# Shaping a minibinder against CyaY

The target is CyaY, an iron-sulfur cluster assembly protein from an Oceanospirillaceae bacterium. The site is a face of its β-sheet, together with adjoining loops and a short helical stretch. The binder has 78 residues.

Target sequence: MNEAQYHAQLDELMVELEEILDEAETDLDFVTSGGLMTITCESGVQLIVSRQAPLLQLWLASPAGGMRFVFDNEASVWQQDDEQAASFGAVIGQILAQFAGEELDCMSLDAID

Starting binder: SPRRRRLIERLRELIAAARRFMAEHAGNPEAVGVMGRHLDFAEPALEAAEHYGEEEDDLEIIVNFVEPNVARIISENQ

Co-folded model of the target and the binder:
């Protein structure tokens, strides 16, 4: 994956994520600034979705800490950079369930071409 | 800029506080793990700010995210 492909992938991922958040039943606000999206839950809890272009990584931060994702070319999915290799869609879905209390289907984030 | 320099200094202070917490609580792997995961976010963010010219608004978002989370973890483990 080169840097142009990286940004194109994440542009589409961010658009899809915004659509998911817009369809949420709970009051989820999001603001995008530069390479960061800040998601604010109704409780005031914040999540950060961040590009890290020099590393070709996607980052998710929550009250549980930071998580790093790398693109798996064979599976065509962003996966955690650890032994579990959980997909970004699975992880952010779990994080939103935990901190926003809403079961959102985020698996479309794992199918970005 | 003075704002950028202040934000970098604050992020360094937060990282130092988190490292001190982890050293003081080395016998509590759960507390160390949670704080370590915040350092995994904060330390590369500081590096980007110092060496790659991270925008001040993005840096402020990062600092405003890290600060209450570090404070909460410290408070929860008094």
């Amino acid at each position: 994956m080169n840097e142009a492909q990286y940004h194109a992938q994440l542009d589409e991922l961010m658009v899809e994520l915004e659509e998911i958040l817009d369809e949420a039943e709970t009051d989820l606000d999001f603001v995008t600034s530069g390479g960061l999206m800040t998601i604010t839950c109704e409780s005031g809890v914040q999540l950060i979705v961040s590009r890290q272009a020099p590393l070709l990584q996607l980052w998710l931060a929550s009250p549980a800490g930071g998580m790093r994702f790398v693109f798996d070319n064979e599976a065509s999915v962003w996966q955690q950079d650890d032994e579990q290799a959980a997909s970004f869609g699975a992880v952010i879905g779990q994080i939103l369930a935990q901190f926003a209390g809403e079961e959102l289907d985020c698996m479309s984030l794992d199918a970005i071409d | 800029s003075p704002r950028r320099r202040r934000l970098i200094e604050r992020l360094r202070e937060l990282i130092a506080a988190a490292r001190r917490f982890m050293a003081e609580h080395a016998g509590n792997p759960e507390a160390v793990g949670v704080m370590g995961r915040h350092l995994d976010f904060a330390e590369p963010a500081l590096e980007a700010a110092e060496h790659y010219g991270e925008e001040e608004d993005d840096l402020e978002i990062i600092v405003n995210f890290v600060e209450p989370n570090v404070a909460r973890i410290i408070s929860e483990n008094q």

All structures and binding outcomes here are computed predictions, with no measurement behind them.

The starting binder approaches with two helices. From helix 2, F41 lies against target I48, W59 and A61, while R37 and H38 hydrogen-bond to the backbone of target P63 to G66. From helix 3, D58, I61 and I62 gather around target L36, and F65 covers target Q46, I48, A61 and S62. Each candidate makes one or more swaps in the parent, the best design so far.

## 1. D58→F + F65→Y

Against the target, the D58→F + F65→Y form is predicted to perform far worse than the parent. Binder D58 hydrogen-bonds to target S33, which a phenylalanine side chain cannot do, and tyrosine adds a hydroxyl to the ring lying over target I48. The candidate cannot be placed reliably, so neither swap can be singled out. Both are dropped.

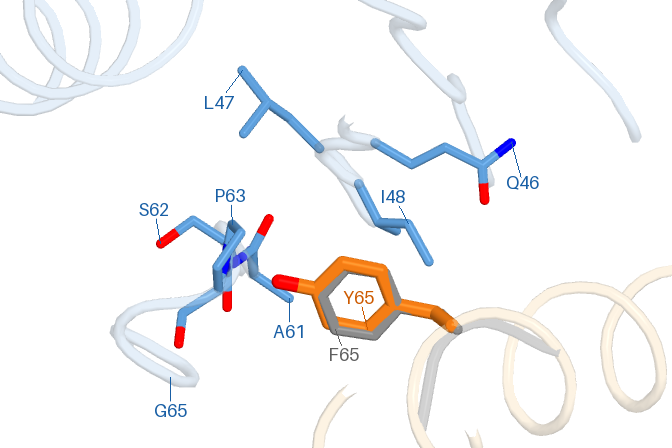
F65→Y, laid onto the parent's pose near target Q46, I48 and A61, with the old side chain gray, the new one orange and target residues blue. Dashes in these pictures mark polar contacts in a single prediction; only those that persist from model to model count as bonds in the text.

## 2. F41→A

F41→A is computed to be highly unfavorable for binding. Alanine's methyl group cannot span target I48, W59 and A61 as the ring does, and no dependable binding mode emerges. This lone swap suggests that F41 is a hydrophobic anchor, and the parent keeps it.

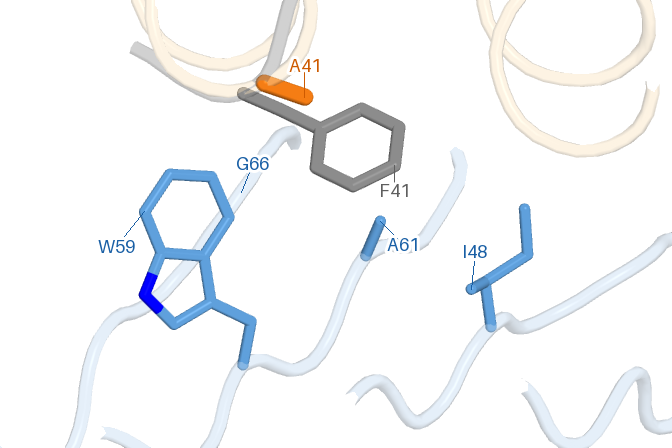
F41→A, laid onto the parent's pose beside target I48, W59 and A61.

## 3. F41→Y + F65→V

The binder is changed by F41→Y + F65→V, and what follows for predicted binding is severe impairment. Both original rings touch target I48 and A61. One now gains a polar group and the other gives way to a short branch. Either could spoil the packing, but the modelled complex is too uncertain to say. The parent stays.

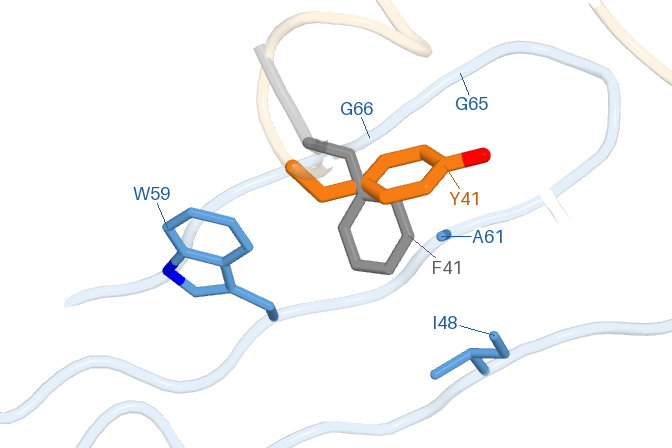
F41→Y, overlaid on the parent's pose near target I48, W59 and A61.

## 4. R37→V + F41→Y

The R37→V + F41→Y variant may well bind far less tightly than the parent, by prediction. Valine lacks the reach and side-chain donors of binder R37, which bonds to the backbone of target A64. No reliable placement is found, and the pair is discarded. Tyrosine at 41 is now suspect twice, though never in isolation.

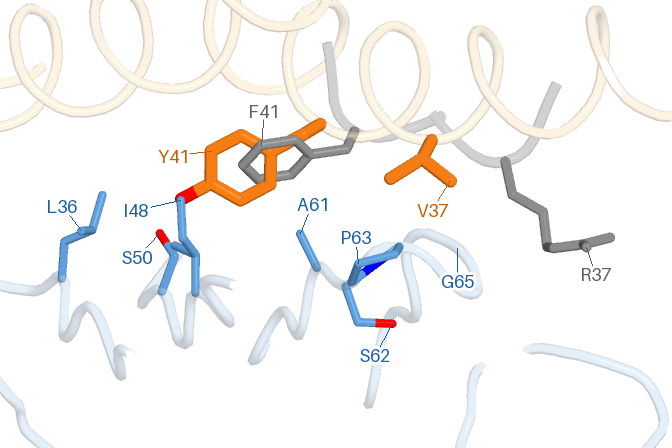
R37→V + F41→Y, with target I48, A61, P63 and G65.

## 5. D40→Q + F41→D

D40→Q + F41→D versus the parent: a large predicted advantage to the parent, which stays. Binder D40 only grazes target R68, whereas F41 occupies a hydrophobic patch. Burying a carboxylate there would probably be costly, although paired swaps and an uncertain structure leave this an inference.

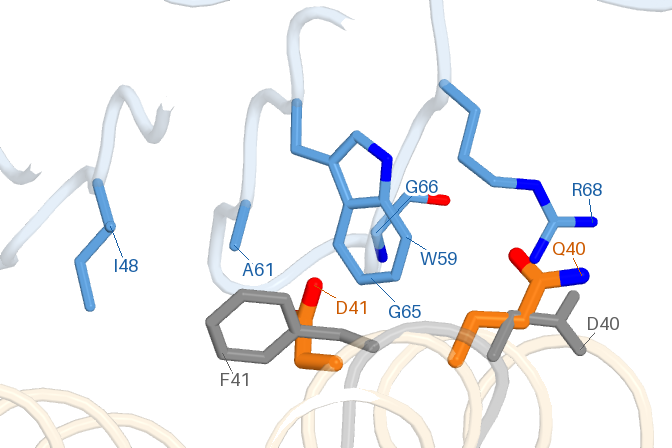
D40→Q + F41→D, overlaid on the parent's pose near target I48, W59 and R68.

## 6. P68→R

Against the target, the P68→R form is predicted to perform better than the parent. The proline in helix 3 has no lasting target contact, while arginine reaches out to hydrogen-bond with target Q46. Binder F41 also gains contact with target G66. The benefit may come from the new bond, from relieving the helix of a proline, or both. This candidate becomes the parent.

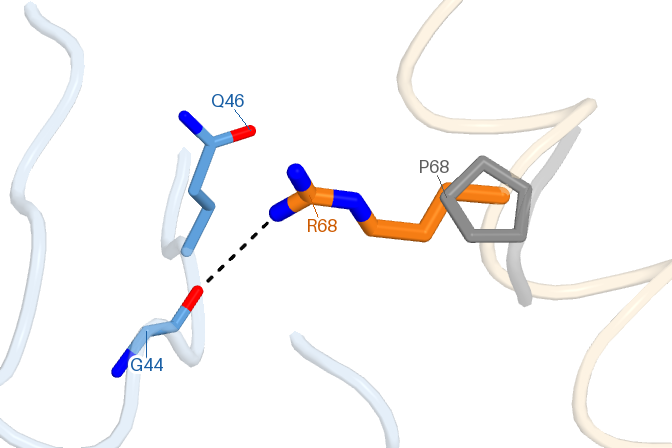
P68→R, with target G44 and Q46.

## 7. E54→V

E54→V is predicted to be strongly unfavorable for binding. This loop glutamate merely brushes target Q52, and valine makes no stable contact. Farther off, binder H38 loses its bond to target G65, and binder F41 leaves target G66. The local contacts do not explain so large a drop. The swap is rejected.

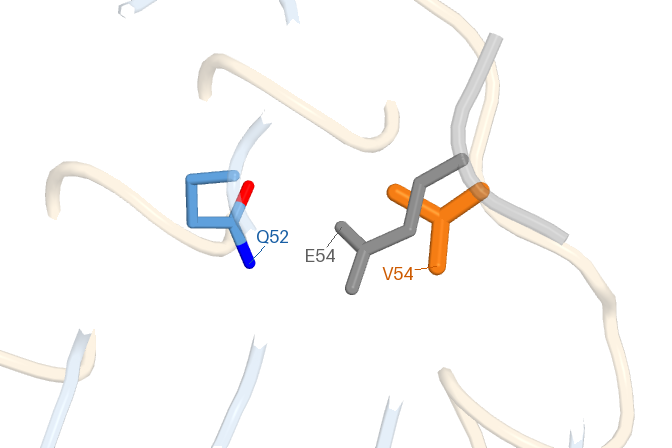
E54→V, with target Q52.

## 8. I62→L

The binder is changed by I62→L, with no net effect on computed binding. In helix 3, leucine keeps isoleucine's contact with target L36 and extends to target I48. An added contact need not bring a gain, and the parent is unchanged.

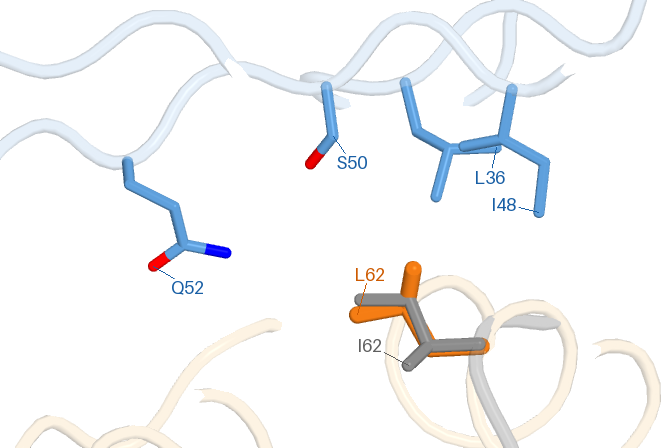
I62→L, with target L36 and I48.

## 9. P44→W + I62→L

As modelled, the P44→W + I62→L variant may well bind more tightly than the parent. In helix 2, proline touches only target W59, while the broad indole also covers target S50 and Q52. Binder L62 again reaches target I48, and binder V34 and R72 settle against target A64 and P63, respectively. Since I62→L alone is neutral, tryptophan probably supplies the gain, perhaps with leucine's help. Both swaps enter the parent.

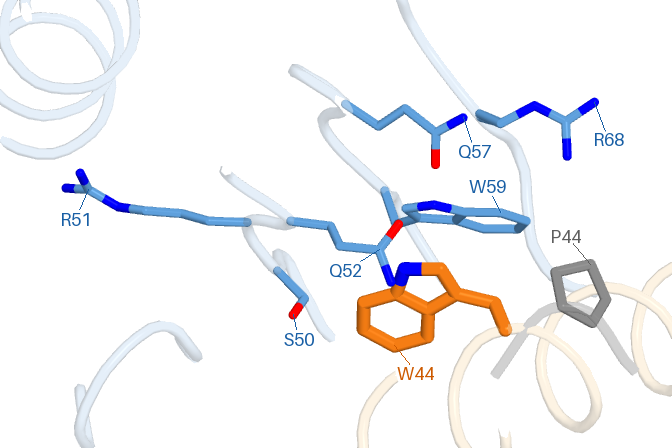
P44→W, with target S50, Q52 and W59.

## 10. E54→L + N69→H

E54→L + N69→H versus the parent: the predicted advantage goes to the variant. In helix 3, N69 only skims target S62 and P63, whereas histidine rests against that proline's ring. Binder L54 grazes target Q52, where the parent's glutamate has no steady partner.

Binder W44 also shifts from target S50 and Q52 to target G66, M67 and R68, and binder D58 loses its bond to target S33. The credit cannot be divided between the swaps, and both are carried forward.

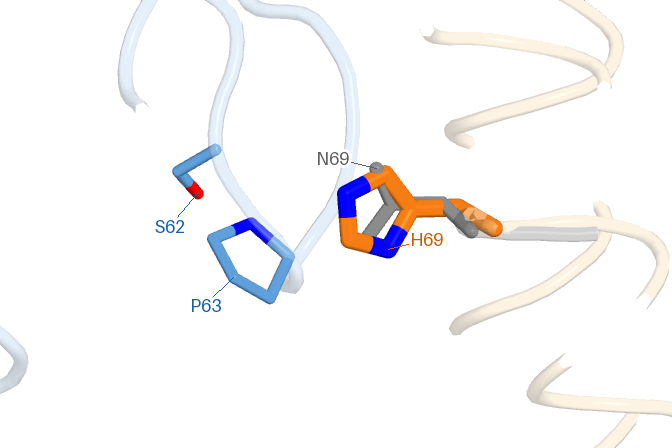
N69→H, with target S62 and P63.

## 11. D58→E + L62→F

Against the target, the D58→E + L62→F form is expected to perform on a par with the parent. Either acid at 58 bonds to the backbone of target G35 and touches target L36. Phenylalanine adds target S50 and W59 to leucine's contacts, so there seems to be room for a ring, without evident reward. Neither swap is kept.

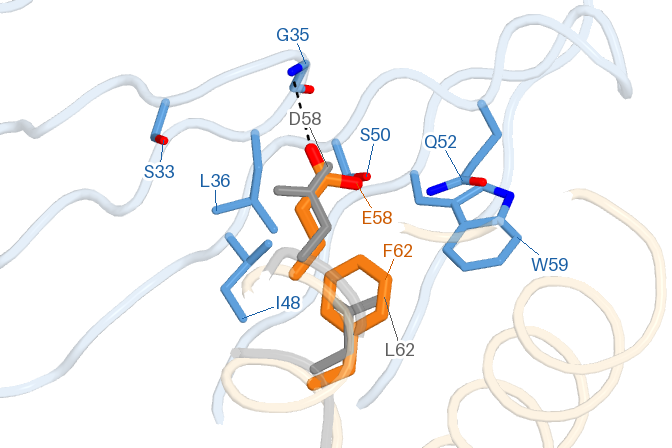
D58→E + L62→F, with target G35, L36, I48 and W59.

## 12. H38→I

H38→I is unfavorable for predicted binding. Histidine lies along target P63, A64 and G65 and hydrogen-bonds to the backbone at both ends of that stretch. Isoleucine retains only packing against target G65, and binder R37 loses its backbone bond to target G66. The loop's exposed backbone appears to need a polar partner, so H38 stays.

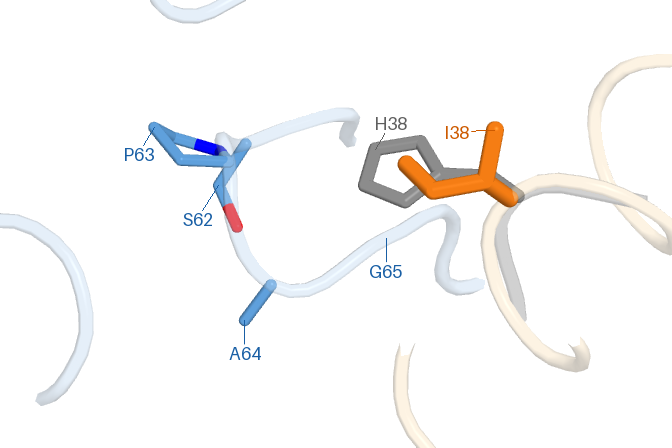
H38→I, with target P63, A64 and G65.

## 13. L62→V + R68→I

The binder is changed by L62→V + R68→I, and modelled binding is impaired. The shorter valine loses target I48 and scarcely reaches target L36, while isoleucine gives up a faint contact with target Q46. Binder W44 also trades target G66, M67 and R68 for target Q52. Thinner packing is a plausible cause, though neither swap is isolated. Both are dropped.

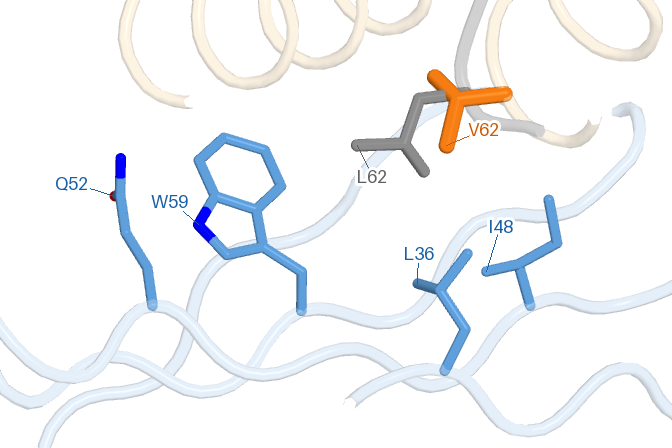
L62→V, with target L36 and I48.

## 14. W44→Y + F65→Y

By prediction, the W44→Y + F65→Y variant may well bind as tightly as the parent. The smaller ring at 44 holds target W59 and R68 but releases target G66 and M67. Binder Y65 keeps phenylalanine's contacts and adds packing and a backbone hydrogen bond at target Q46, while binder A48 meets target W59. Gains and losses may cancel, and the parent stays. Tolerance of Y65 here casts suspicion on D58→F in candidate 1, although the backgrounds differ.

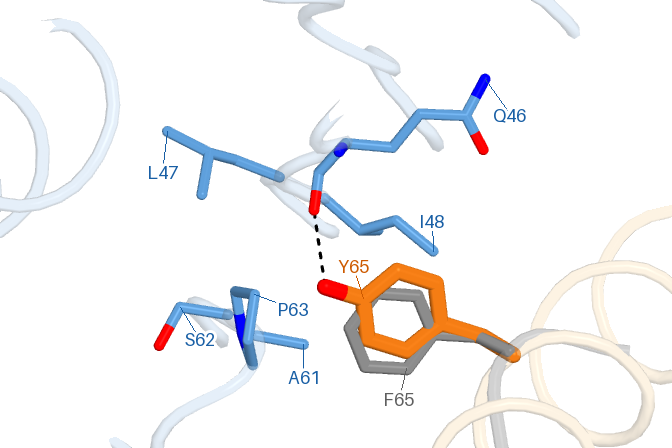
F65→Y, with target Q46, I48, A61 and S62.

## 15. R68→E + H69→N

R68→E + H69→N versus the parent: a tie in predicted binding. Arginine and glutamate alike only brush target Q46, and asparagine loosens the contact with target P63. Tolerance of a charge reversal suggests that losing proline matters more at binder position 68 than gaining arginine. H69 also looks dispensable in this pairing. The parent is retained.

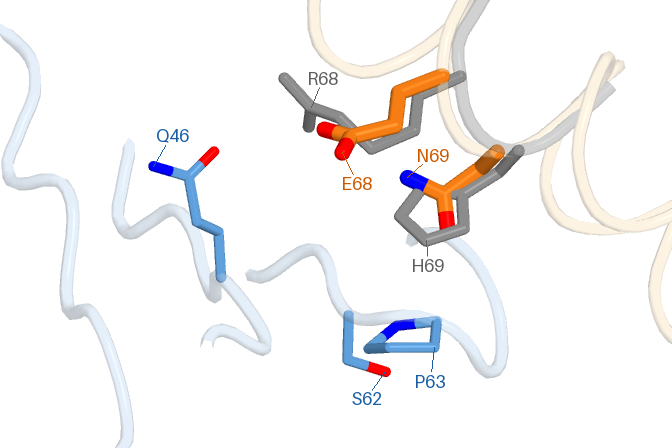
R68→E + H69→N, with target Q46, S62 and P63.

## 16. H38→V + A48→Y

H38→V + A48→Y is computed to be very unfavorable for binding. Valine loses all of histidine's hold on the target loop, and binder R37, D58 and R72 lose bonds to the backbone of target G66, P63 and G35 between them. In helix 2, tyrosine replaces alanine's glancing contacts with packing against target Q52 and P54, and binder R68 engages target G44 and Q46, but these gains do not compensate. Losing H38 probably contributes, as in candidate 12, and the bulky tyrosine may too. The pair is rejected.

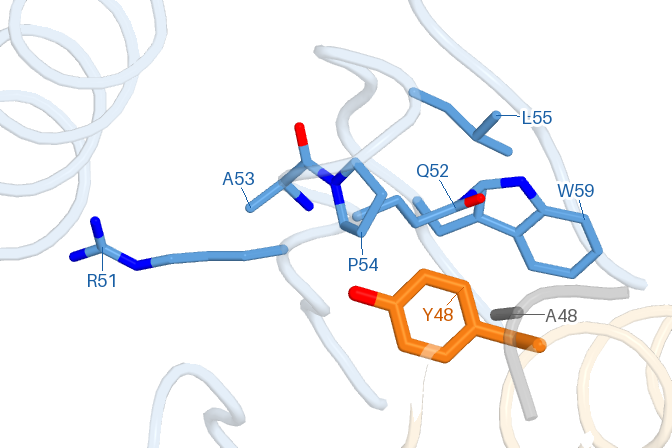
A48→Y, with target Q52, P54, L55 and W59.

## 17. A45→V + F65→I

The prediction for A45→V + F65→I is unfavorable. Alanine and valine at 45 both just graze target W59. Isoleucine at 65 keeps target I48 but loses target A61 and S62. Binder R68 and H69 gain contacts, yet binder R37 and H38 lose bonds to target G66 and G65, and binder L62 leaves target I48. A ring at 65 may help seat both helices, though that swap is not isolated. The parent stays.

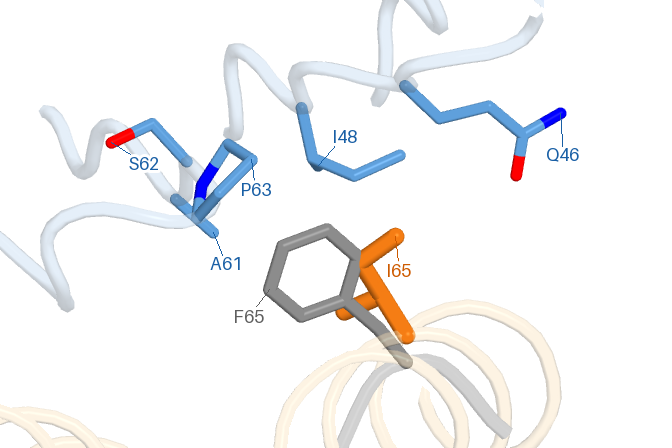
F65→I, with target I48, A61 and S62.

## The resulting design and what the target wants

The best design is candidate 10, which carries P44→W + E54→L + I62→L + P68→R + N69→H. It is predicted to bind far better than the start, with a confidently modelled interface.

Final binder: SPRRRRLIERLRELIAAARRFMAEHAGNPEAVGVMGRHLDFAEWALEAAEHYGLEEDDLEILVNFVERHVARIISENQ

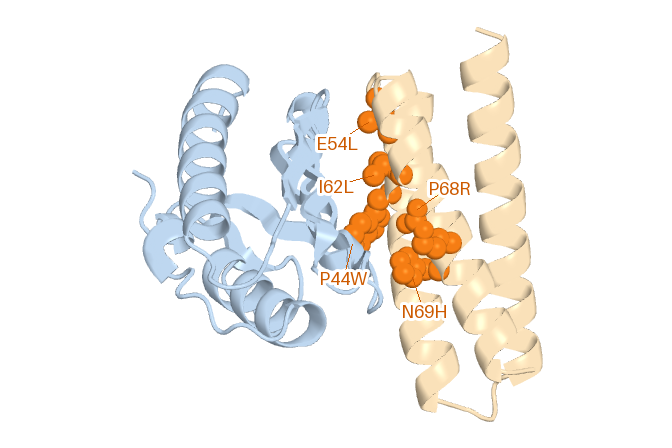
The whole final complex, with the target pale blue, the binder pale orange and side chains that differ from the start as orange spheres.

The predictions favor aromatic side chains across the sheet. Binder position 41 suits phenylalanine, against target W59 and A61. Position 44 suits a large ring over target W59 and R68, and position 65 a ring over target I48, A61 and S62. Tryptophan and phenylalanine serve there, as does a pair of tyrosines. Beside target L36, position 62 accepts leucine, isoleucine or phenylalanine, supported by binder I61.

Around this core, the predictions favor polar partners for the target's backbone: binder H38, R37 and R72 along target P63 to G66, and an acid at 58 near target G35. Binder positions 68 and 69 appear more permissive, provided 68 is not proline.

The predictions argue against removing the ring at 41 or placing branched aliphatic residues at 38. On the weaker evidence of paired swaps, they also discourage polar groups at 41, phenylalanine at 58, and smaller side chains at 62 or 65. In the binder's loop, valine is best avoided at 54 although leucine is accepted, a difference the contacts leave unexplained.